# Nanobody mutations against a CENP-V/GFA domain-containing protein

The target is a CENP-V/GFA domain-containing protein from Dikarya.

Target sequence: MPKGSCLCGDIQYEYTGEPTLTALCHCNACQKWCGATSSSNLLLSRTQFKLVQGTPKTFEMPGDSGKINKRSFCGTCGSSLFGELELLPELIGIKAGTLDNGAADYGKVATEFYTEKRVGFCRAIDGAKQEPKFGN

Starting nanobody, numbered sequentially: QVQLVESGGGLVQAGGTLKLSCAASGSISGIYEMAWYRQAPGKQRELVASILLGVTTDYADSVKGRFTISKDNAENTLYLRMNSLKPEDTAVYYCKADSTRGRDLYDYWGQGTQVTVSS

The predicted pose of the binder on its target:
Amino acid sequence: MPKGSCLCGDIQYEYTGEPTLTALCHCNACQKWCGATSSSNLLLSRTQFKLVQGTPKTFEMPGDSGKINKRSFCGTCGSSLFGELELLPELIGIKAGTLDNGAADYGKVATEFYTEKRVGFCRAIDGAKQEPKFGN
Amino acid sequence: QVQLVESGGGLVQAGGTLKLSCAASGSISGIYEMAWYRQAPGKQRELVASILLGVTTDYADSVKGRFTISKDNAENTLYLRMNSLKPEDTAVYYCKADSTRGRDLYDYWGQGTQVTVSS
């Protein structure tokens, strides 16, 4: 049972089973929110995810579809933990970098989103589907 | 393992309509994308349409506006509604599923269903 936490440990979660999708997202919002070239994500069913300690703060804004993206983070240390898309209400997206005990190395990346925004020094991952935006 | 079973193929007059189905069973929780491919005699298998996470669709240029891909998550069934069929749409149509499992990615294929469009 993979477990994750924010940097300070105040917020802890766990999940069960296999992710529906493993993905990198190169959009500007992910770059800013994660302070990185891209976000690394495991998309899970909500029934696979359990928040076991602490209460994250949230930030909401519309995405490209006009639907709301809700981003959850630790109010103490600022760690970006997971996101929820109104477009995909049954799914939750864990930021893989918050997984404990080496679980951030989840194996293969199935898809890269917003590849048109990929920074120039990063290369496409072989075998991953390349999506210029979200889904085309 | 994932099993895919296509149905709904047949013979149809040009301009006609068909609806293909692909029932998925087995270890389906890791399926992130499903697609229809087709292969005409003497040609390579080509992508017709795909659907990512049940919502995001993509289509080959030759079928845009005529074909619609959709998925029923409750029945785990992929559909392809084919309108305004042309003789060049004649092919065996295959269902494909892409899945995560463990640390790896897998794809699965159905056996195919024949679509024949007469002029």

All structures, and all judgements of whether a mutation strengthens, weakens or preserves binding, are computed rather than measured.

## Step 1: p.Leu105Thr

Once p.Leu105Thr is made, the predicted interaction with the target is severely undermined. Leu105, in the binder's CDR3, packs against target Lys108 and Ala110, whereas the threonine variant cannot be placed reliably. A shorter, more polar side chain probably covers this patch poorly.

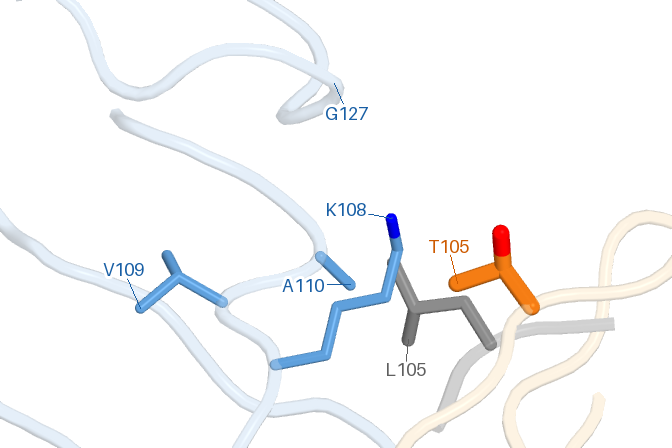
The p.Leu105Thr site near target Lys108 and Ala110, with the old side chain gray, the new one orange and target residues blue. Each close-up shows one of several predicted models, with close polar atoms joined by dashes; only those that persist from model to model count as bonds in the text.

## Step 2: p.Tyr32Lys

The mutation p.Tyr32Lys greatly weakens predicted binding. The original CDR1 ring rests on target Thr20, Leu21 and Ala110, and with lysine no dependable binding arrangement emerges. A flexible, charged chain is likely a poor substitute for a ring on this largely nonpolar surface.

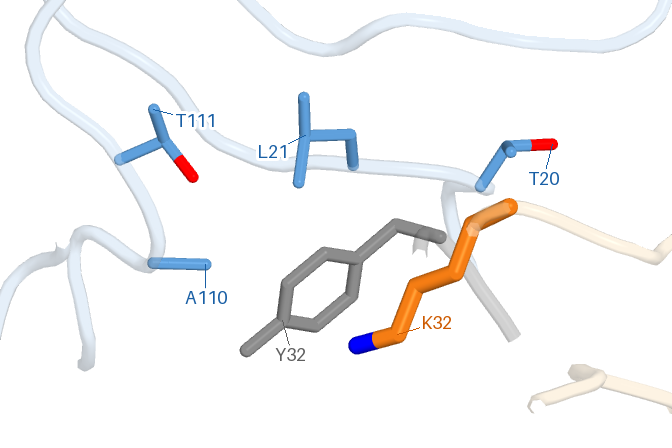
The p.Tyr32Lys site with target Thr20, Leu21 and Ala110.

## Step 3: p.Thr100Ser and p.Arg103Tyr

The variant carrying p.Thr100Ser and p.Arg103Tyr loses much of its predicted affinity. In the starting CDR3, Thr100 hydrogen-bonds to the backbone of target Pro19, and Arg103 engages the target loop from Asp105 to Lys108. The variant's position is uncertain, and this step cannot separate the two mutations.

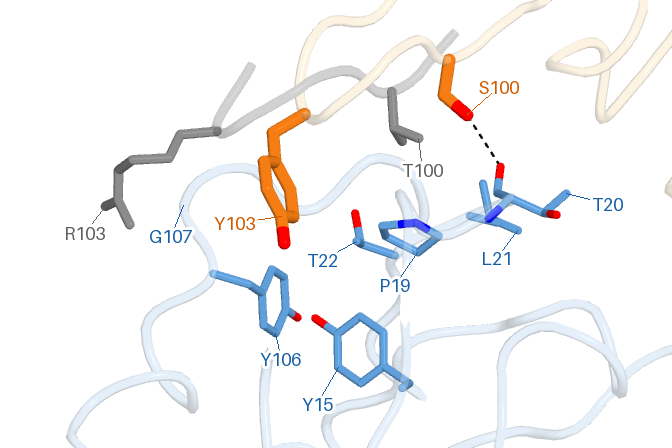
The p.Thr100Ser and p.Arg103Tyr sites with target Pro19, Thr20, Tyr106 and Gly107.

## Step 4: p.Leu53Val

With p.Leu53Val, the modelled interaction is weakened. Leu53 in CDR2 reaches a hydrophobic cluster of target Leu21, Leu88 and Leu91, but valine retains only Leu88. Binder Val55 gains contact with target Leu87, which apparently does not compensate for the shorter reach.

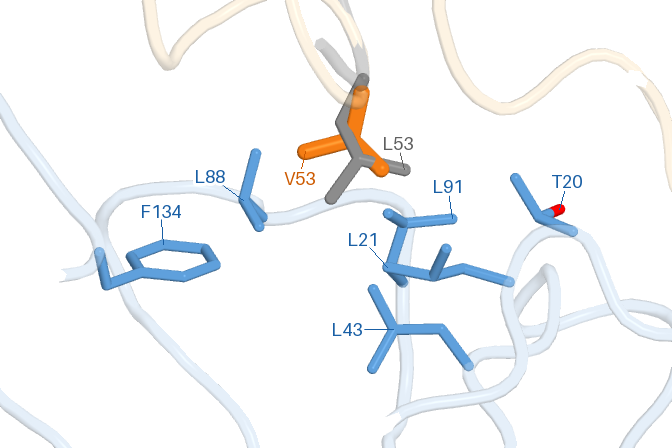
The p.Leu53Val site with target Leu21, Leu88 and Leu91.

## Step 5: p.Leu105Ile

The mutation p.Leu105Ile reduces predicted binding. Isoleucine touches target Lys108 and Ala110 just as leucine does, so the contacts do not explain the loss. Both isoleucine and threonine branch next to the backbone, a shape that may suit this site poorly.

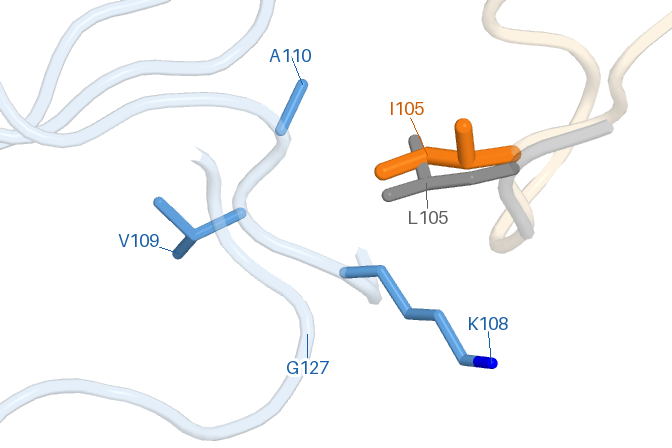
The p.Leu105Ile site with target Lys108, Val109 and Ala110.

## Step 6: p.Ser50Ile

The p.Ser50Ile variant suffers a large drop in expected affinity and has no reliably modelled placement. Ser50 in CDR2 only grazes target Lys129, so little direct contact is at stake. The bulkier isoleucine may crowd that lysine or neighbouring binder residues.

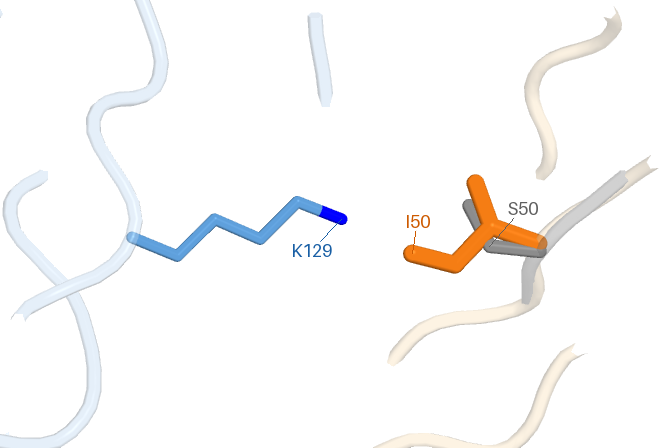
The p.Ser50Ile variant laid onto the earlier design's pose, beside target Lys129.

## Step 7: p.Gly102Ile

Once p.Gly102Ile is introduced, the computed interaction deteriorates sharply. Gly102 in CDR3 hydrogen-bonds through its backbone to target Glu18, whereas the variant finds no convincing position. A large, branched side chain may obstruct this close approach or distort the loop.

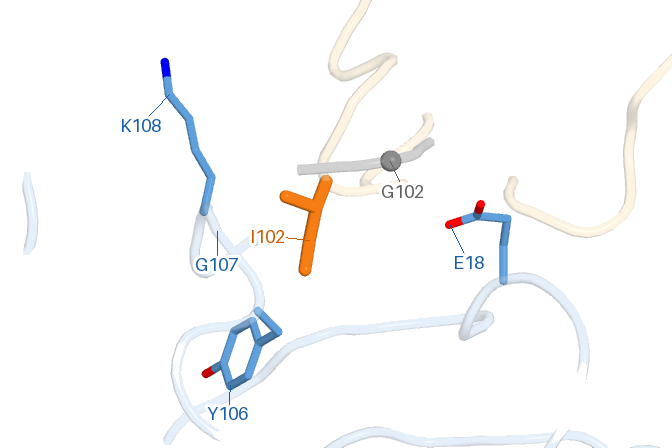
The p.Gly102Ile variant laid onto the earlier design's pose, with target Glu18, Tyr106, Gly107 and Lys108.

## Step 8: p.Tyr32Phe and p.Gly102Ile

Together, p.Tyr32Phe and p.Gly102Ile greatly weaken predicted binding. Neither the ring's packing on target Thr20, Leu21 and Ala110 nor the backbone bond to target Glu18 can be assessed, because the placement is unreliable. Since p.Gly102Ile does comparable damage alone, this step says little about phenylalanine.

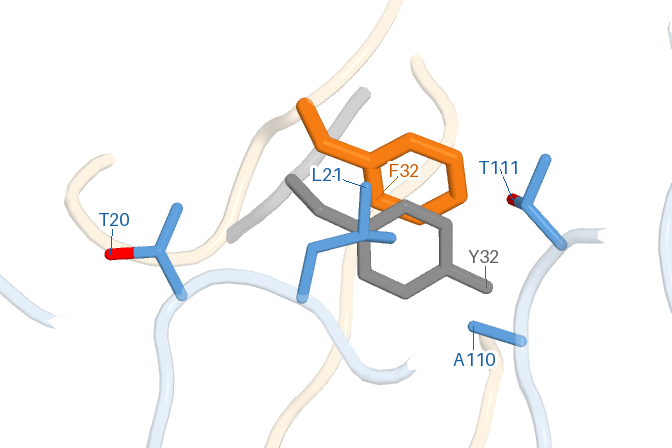
The p.Tyr32Phe site with target Thr20, Leu21 and Ala110.

## Step 9: p.Arg103Tyr

The p.Arg103Tyr variant loses predicted affinity by a wide margin, again without a trustworthy placement. Arg103 forms a salt bridge with target Asp105, hydrogen-bonds to its backbone, packs on target Gly107 and pairs backbones with target Lys108. A rigid ring probably cannot follow this loop as the long, hydrogen-bonding arginine does. This mutation could alone account for step 3, leaving the effect of p.Thr100Ser unknown.

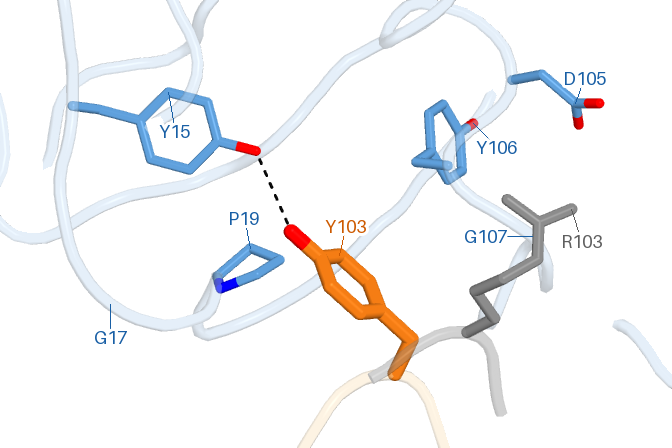
The p.Arg103Tyr site with target Asp105, Tyr106 and Gly107.

## Step 10: p.Asp58Lys

Once p.Asp58Lys is made, the predicted interaction is strengthened. Asp58 in CDR2 hydrogen-bonds to target Asn136; lysine instead forms a salt bridge with target Glu131 and packs along target Gly135 and Asn136. A long, positive side chain plausibly suits the nearby glutamate better than a negative one.

Elsewhere, target Lys129 gains packing from binder Tyr32 and a salt bridge with binder Asp98. The mutation is carried forward, replacing the starting nanobody as the best design so far.

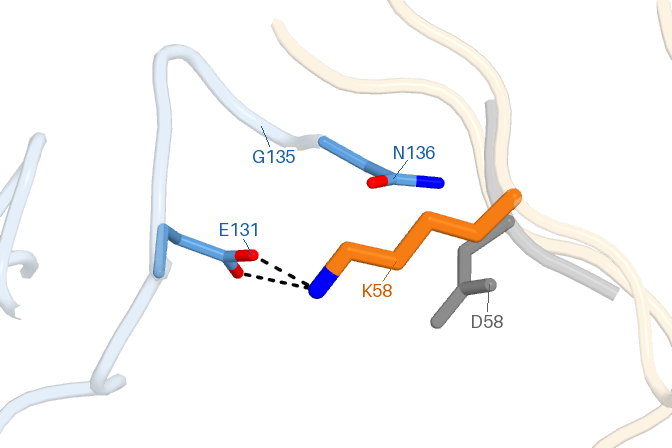
The p.Asp58Lys site with target Glu131, Gly135 and Asn136.

## Step 11: p.Tyr32Phe

The mutation p.Tyr32Phe has essentially no effect on predicted binding. Phenylalanine keeps the tyrosine's contacts with target Thr20, Leu21, Ala110 and Lys129, although binder Leu53 loses touch with target Leu21. The ring therefore appears to matter more than the hydroxyl. The best design so far retains Tyr32.

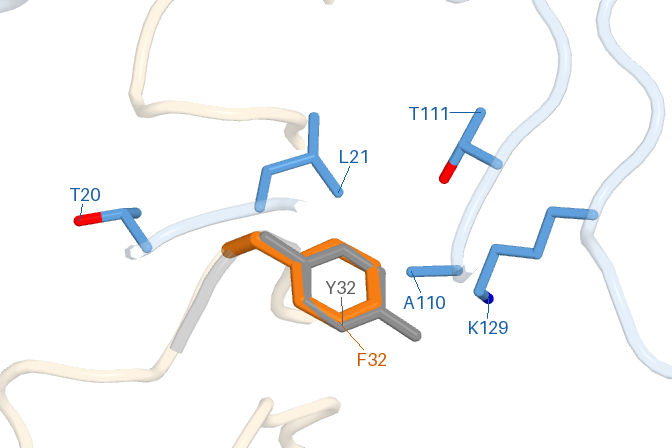
The p.Tyr32Phe site with target Thr20, Leu21, Ala110 and Lys129.

## Step 12: p.Thr56Ile

The p.Thr56Ile variant gains predicted affinity. Thr56 in CDR2 lies against target Gly135, whereas isoleucine packs on target Leu87 and Phe134, nonpolar partners that likely reward the loss of the hydroxyl and the added bulk.

The backbones of binder Thr57 and Tyr59 now hydrogen-bond to target Asn136. Binder Leu53 picks up contact with target Leu91, while binder Tyr32 leaves target Lys129. The mutation joins p.Asp58Lys in the best design so far.

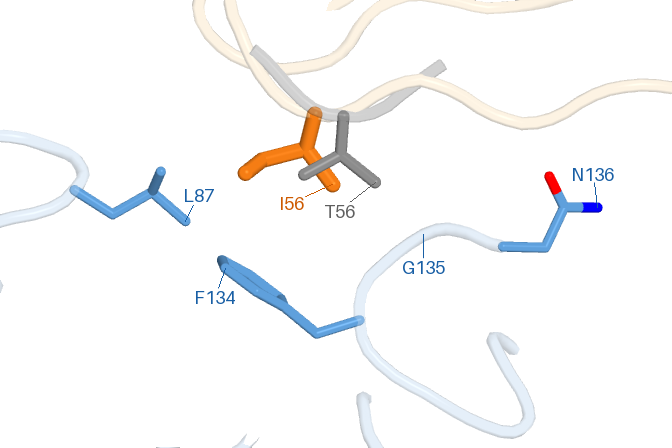
The p.Thr56Ile site with target Leu87, Phe134, Gly135 and Asn136.

## Step 13: p.Thr100Leu and p.Gly102Ser

With p.Thr100Leu and p.Gly102Ser, the modelled interaction becomes stronger. Binder position 100 trades hydrogen bonds to the backbone of target Pro19 and Thr20 for packing on target Pro19, Leu21 and Thr22. Ser102 preserves the backbone bond to target Glu18, suggesting that a small side chain fits here.

Binder Arg103 gains packing on target Tyr106 but loses its salt bridge with target Asp105, so that bridge seems dispensable. Binder Tyr32 loses contact with target Thr20. Added hydrophobic packing may explain the gain, but neither mutation is tested alone. Both are carried forward.

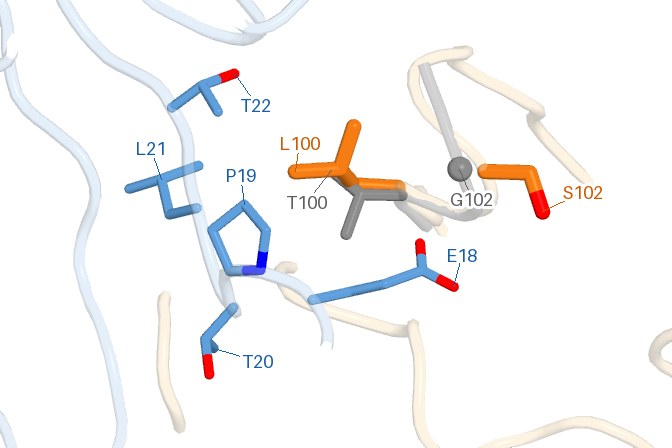
The p.Thr100Leu and p.Gly102Ser sites with target Glu18, Pro19, Leu21 and Thr22.

## Step 14: p.Tyr32Met and p.Lys58His

Combining p.Tyr32Met and p.Lys58His severely weakens predicted binding, and the binder shifts on the target. Met32 touches target Thr20 in place of Leu21 and Ala110. His58 packs on and hydrogen-bonds to target Asn136 but lacks the salt bridge to target Glu131.

Binder Asp98 also loses its bridge to target Lys129, and binder Leu100 leaves target Pro19. A new hydrogen bond from binder Lys64 to the backbone of target Asn136 evidently does not offset this. Losing the ring, the charge or both could be responsible.

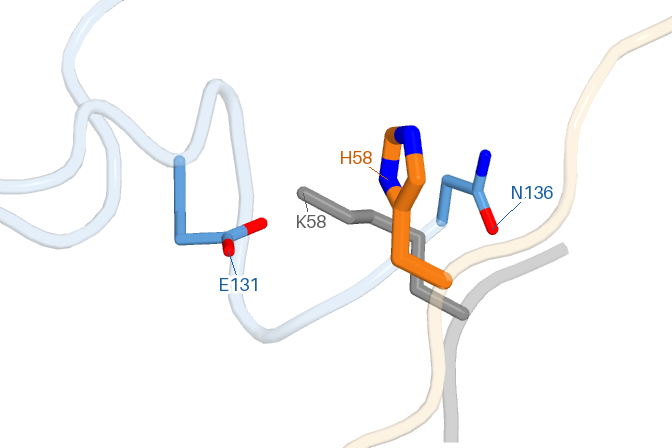
The p.Lys58His site with target Glu131 and Asn136.

## Step 15: p.Ile56Leu

The p.Ile56Leu variant loses expected affinity. Leucine still packs on target Leu87 and Phe134 and adds Gly135, but binder Val55 loses contact with target Leu87. Isoleucine's shape may support the neighbouring packing better, so hydrophobicity alone seems insufficient.

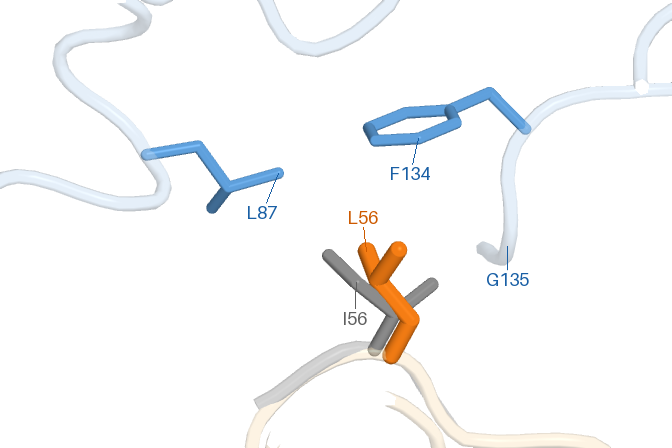
The p.Ile56Leu site with target Leu87, Phe134 and Gly135.

## Step 16: p.Leu52Trp

Once p.Leu52Trp is made, the predicted interaction is undermined. Leu52 in CDR2 packs on target Phe113, and tryptophan extends this contact to target Thr111, Lys129 and Glu131. The broader contact does not itself explain the loss, though the large ring may crowd these charged residues or shield them from water.

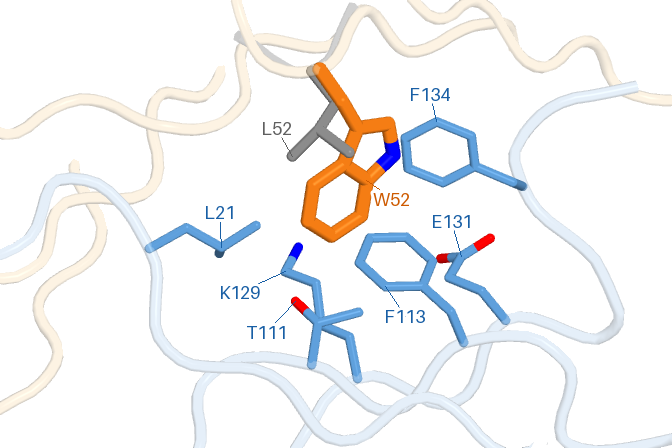
The p.Leu52Trp site with target Thr111, Phe113, Lys129 and Glu131.

## Final design and target preferences

The best design overall comes from step 13 and carries p.Thr56Ile, p.Asp58Lys, p.Thr100Leu and p.Gly102Ser. Its interface is confidently modelled, and its predicted binding is far better than that of the starting nanobody.

Final sequence: QVQLVESGGGLVQAGGTLKLSCAASGSISGIYEMAWYRQAPGKQRELVASILLGVITKYADSVKGRFTISKDNAENTLYLRMNSLKPEDTAVYYCKADSLRSRDLYDYWGQGTQVTVSS

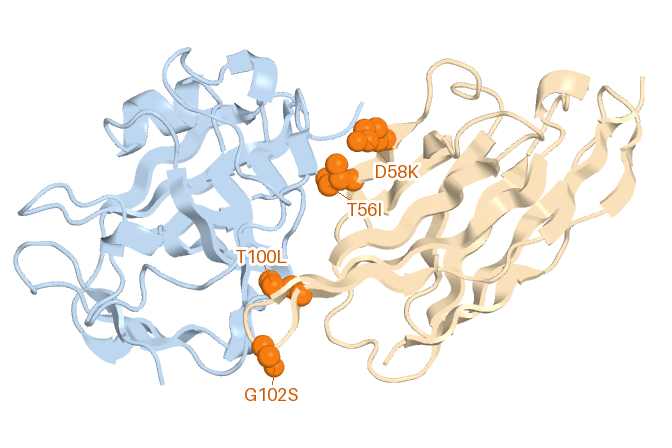
The final complex, with the target pale blue, the binder pale orange and the side chains that differ from the start as orange spheres.

The predictions favor closely fitted nonpolar side chains across much of the interface. These are an aromatic ring at binder position 32 against target Leu21 and Ala110, Leu52 on target Phe113, Leu53 in the target's leucine cluster, Ile56 against target Leu87 and Phe134, and Leu105 on target Lys108 and Ala110. Binder Leu100, over target Pro19, Leu21 and Thr22, is favored in combination with Ser102.

Among polar contacts, the predictions favor binder Lys58 opposite target Glu131 and binder Arg103 along the target's Asp105–Lys108 loop. Binder Glu33 and Asp98 pair with target Lys129, and binder Asp104 with target Lys108, although none of these acidic residues is varied.

The predictions disfavor bulk at binder positions 50, 52 and 102, shortening at 53, loss of the ring at 32 and tyrosine at 103. Even swapping leucine and isoleucine at 56 or 105 lowers predicted binding, so side-chain shape appears to matter as well as chemical class.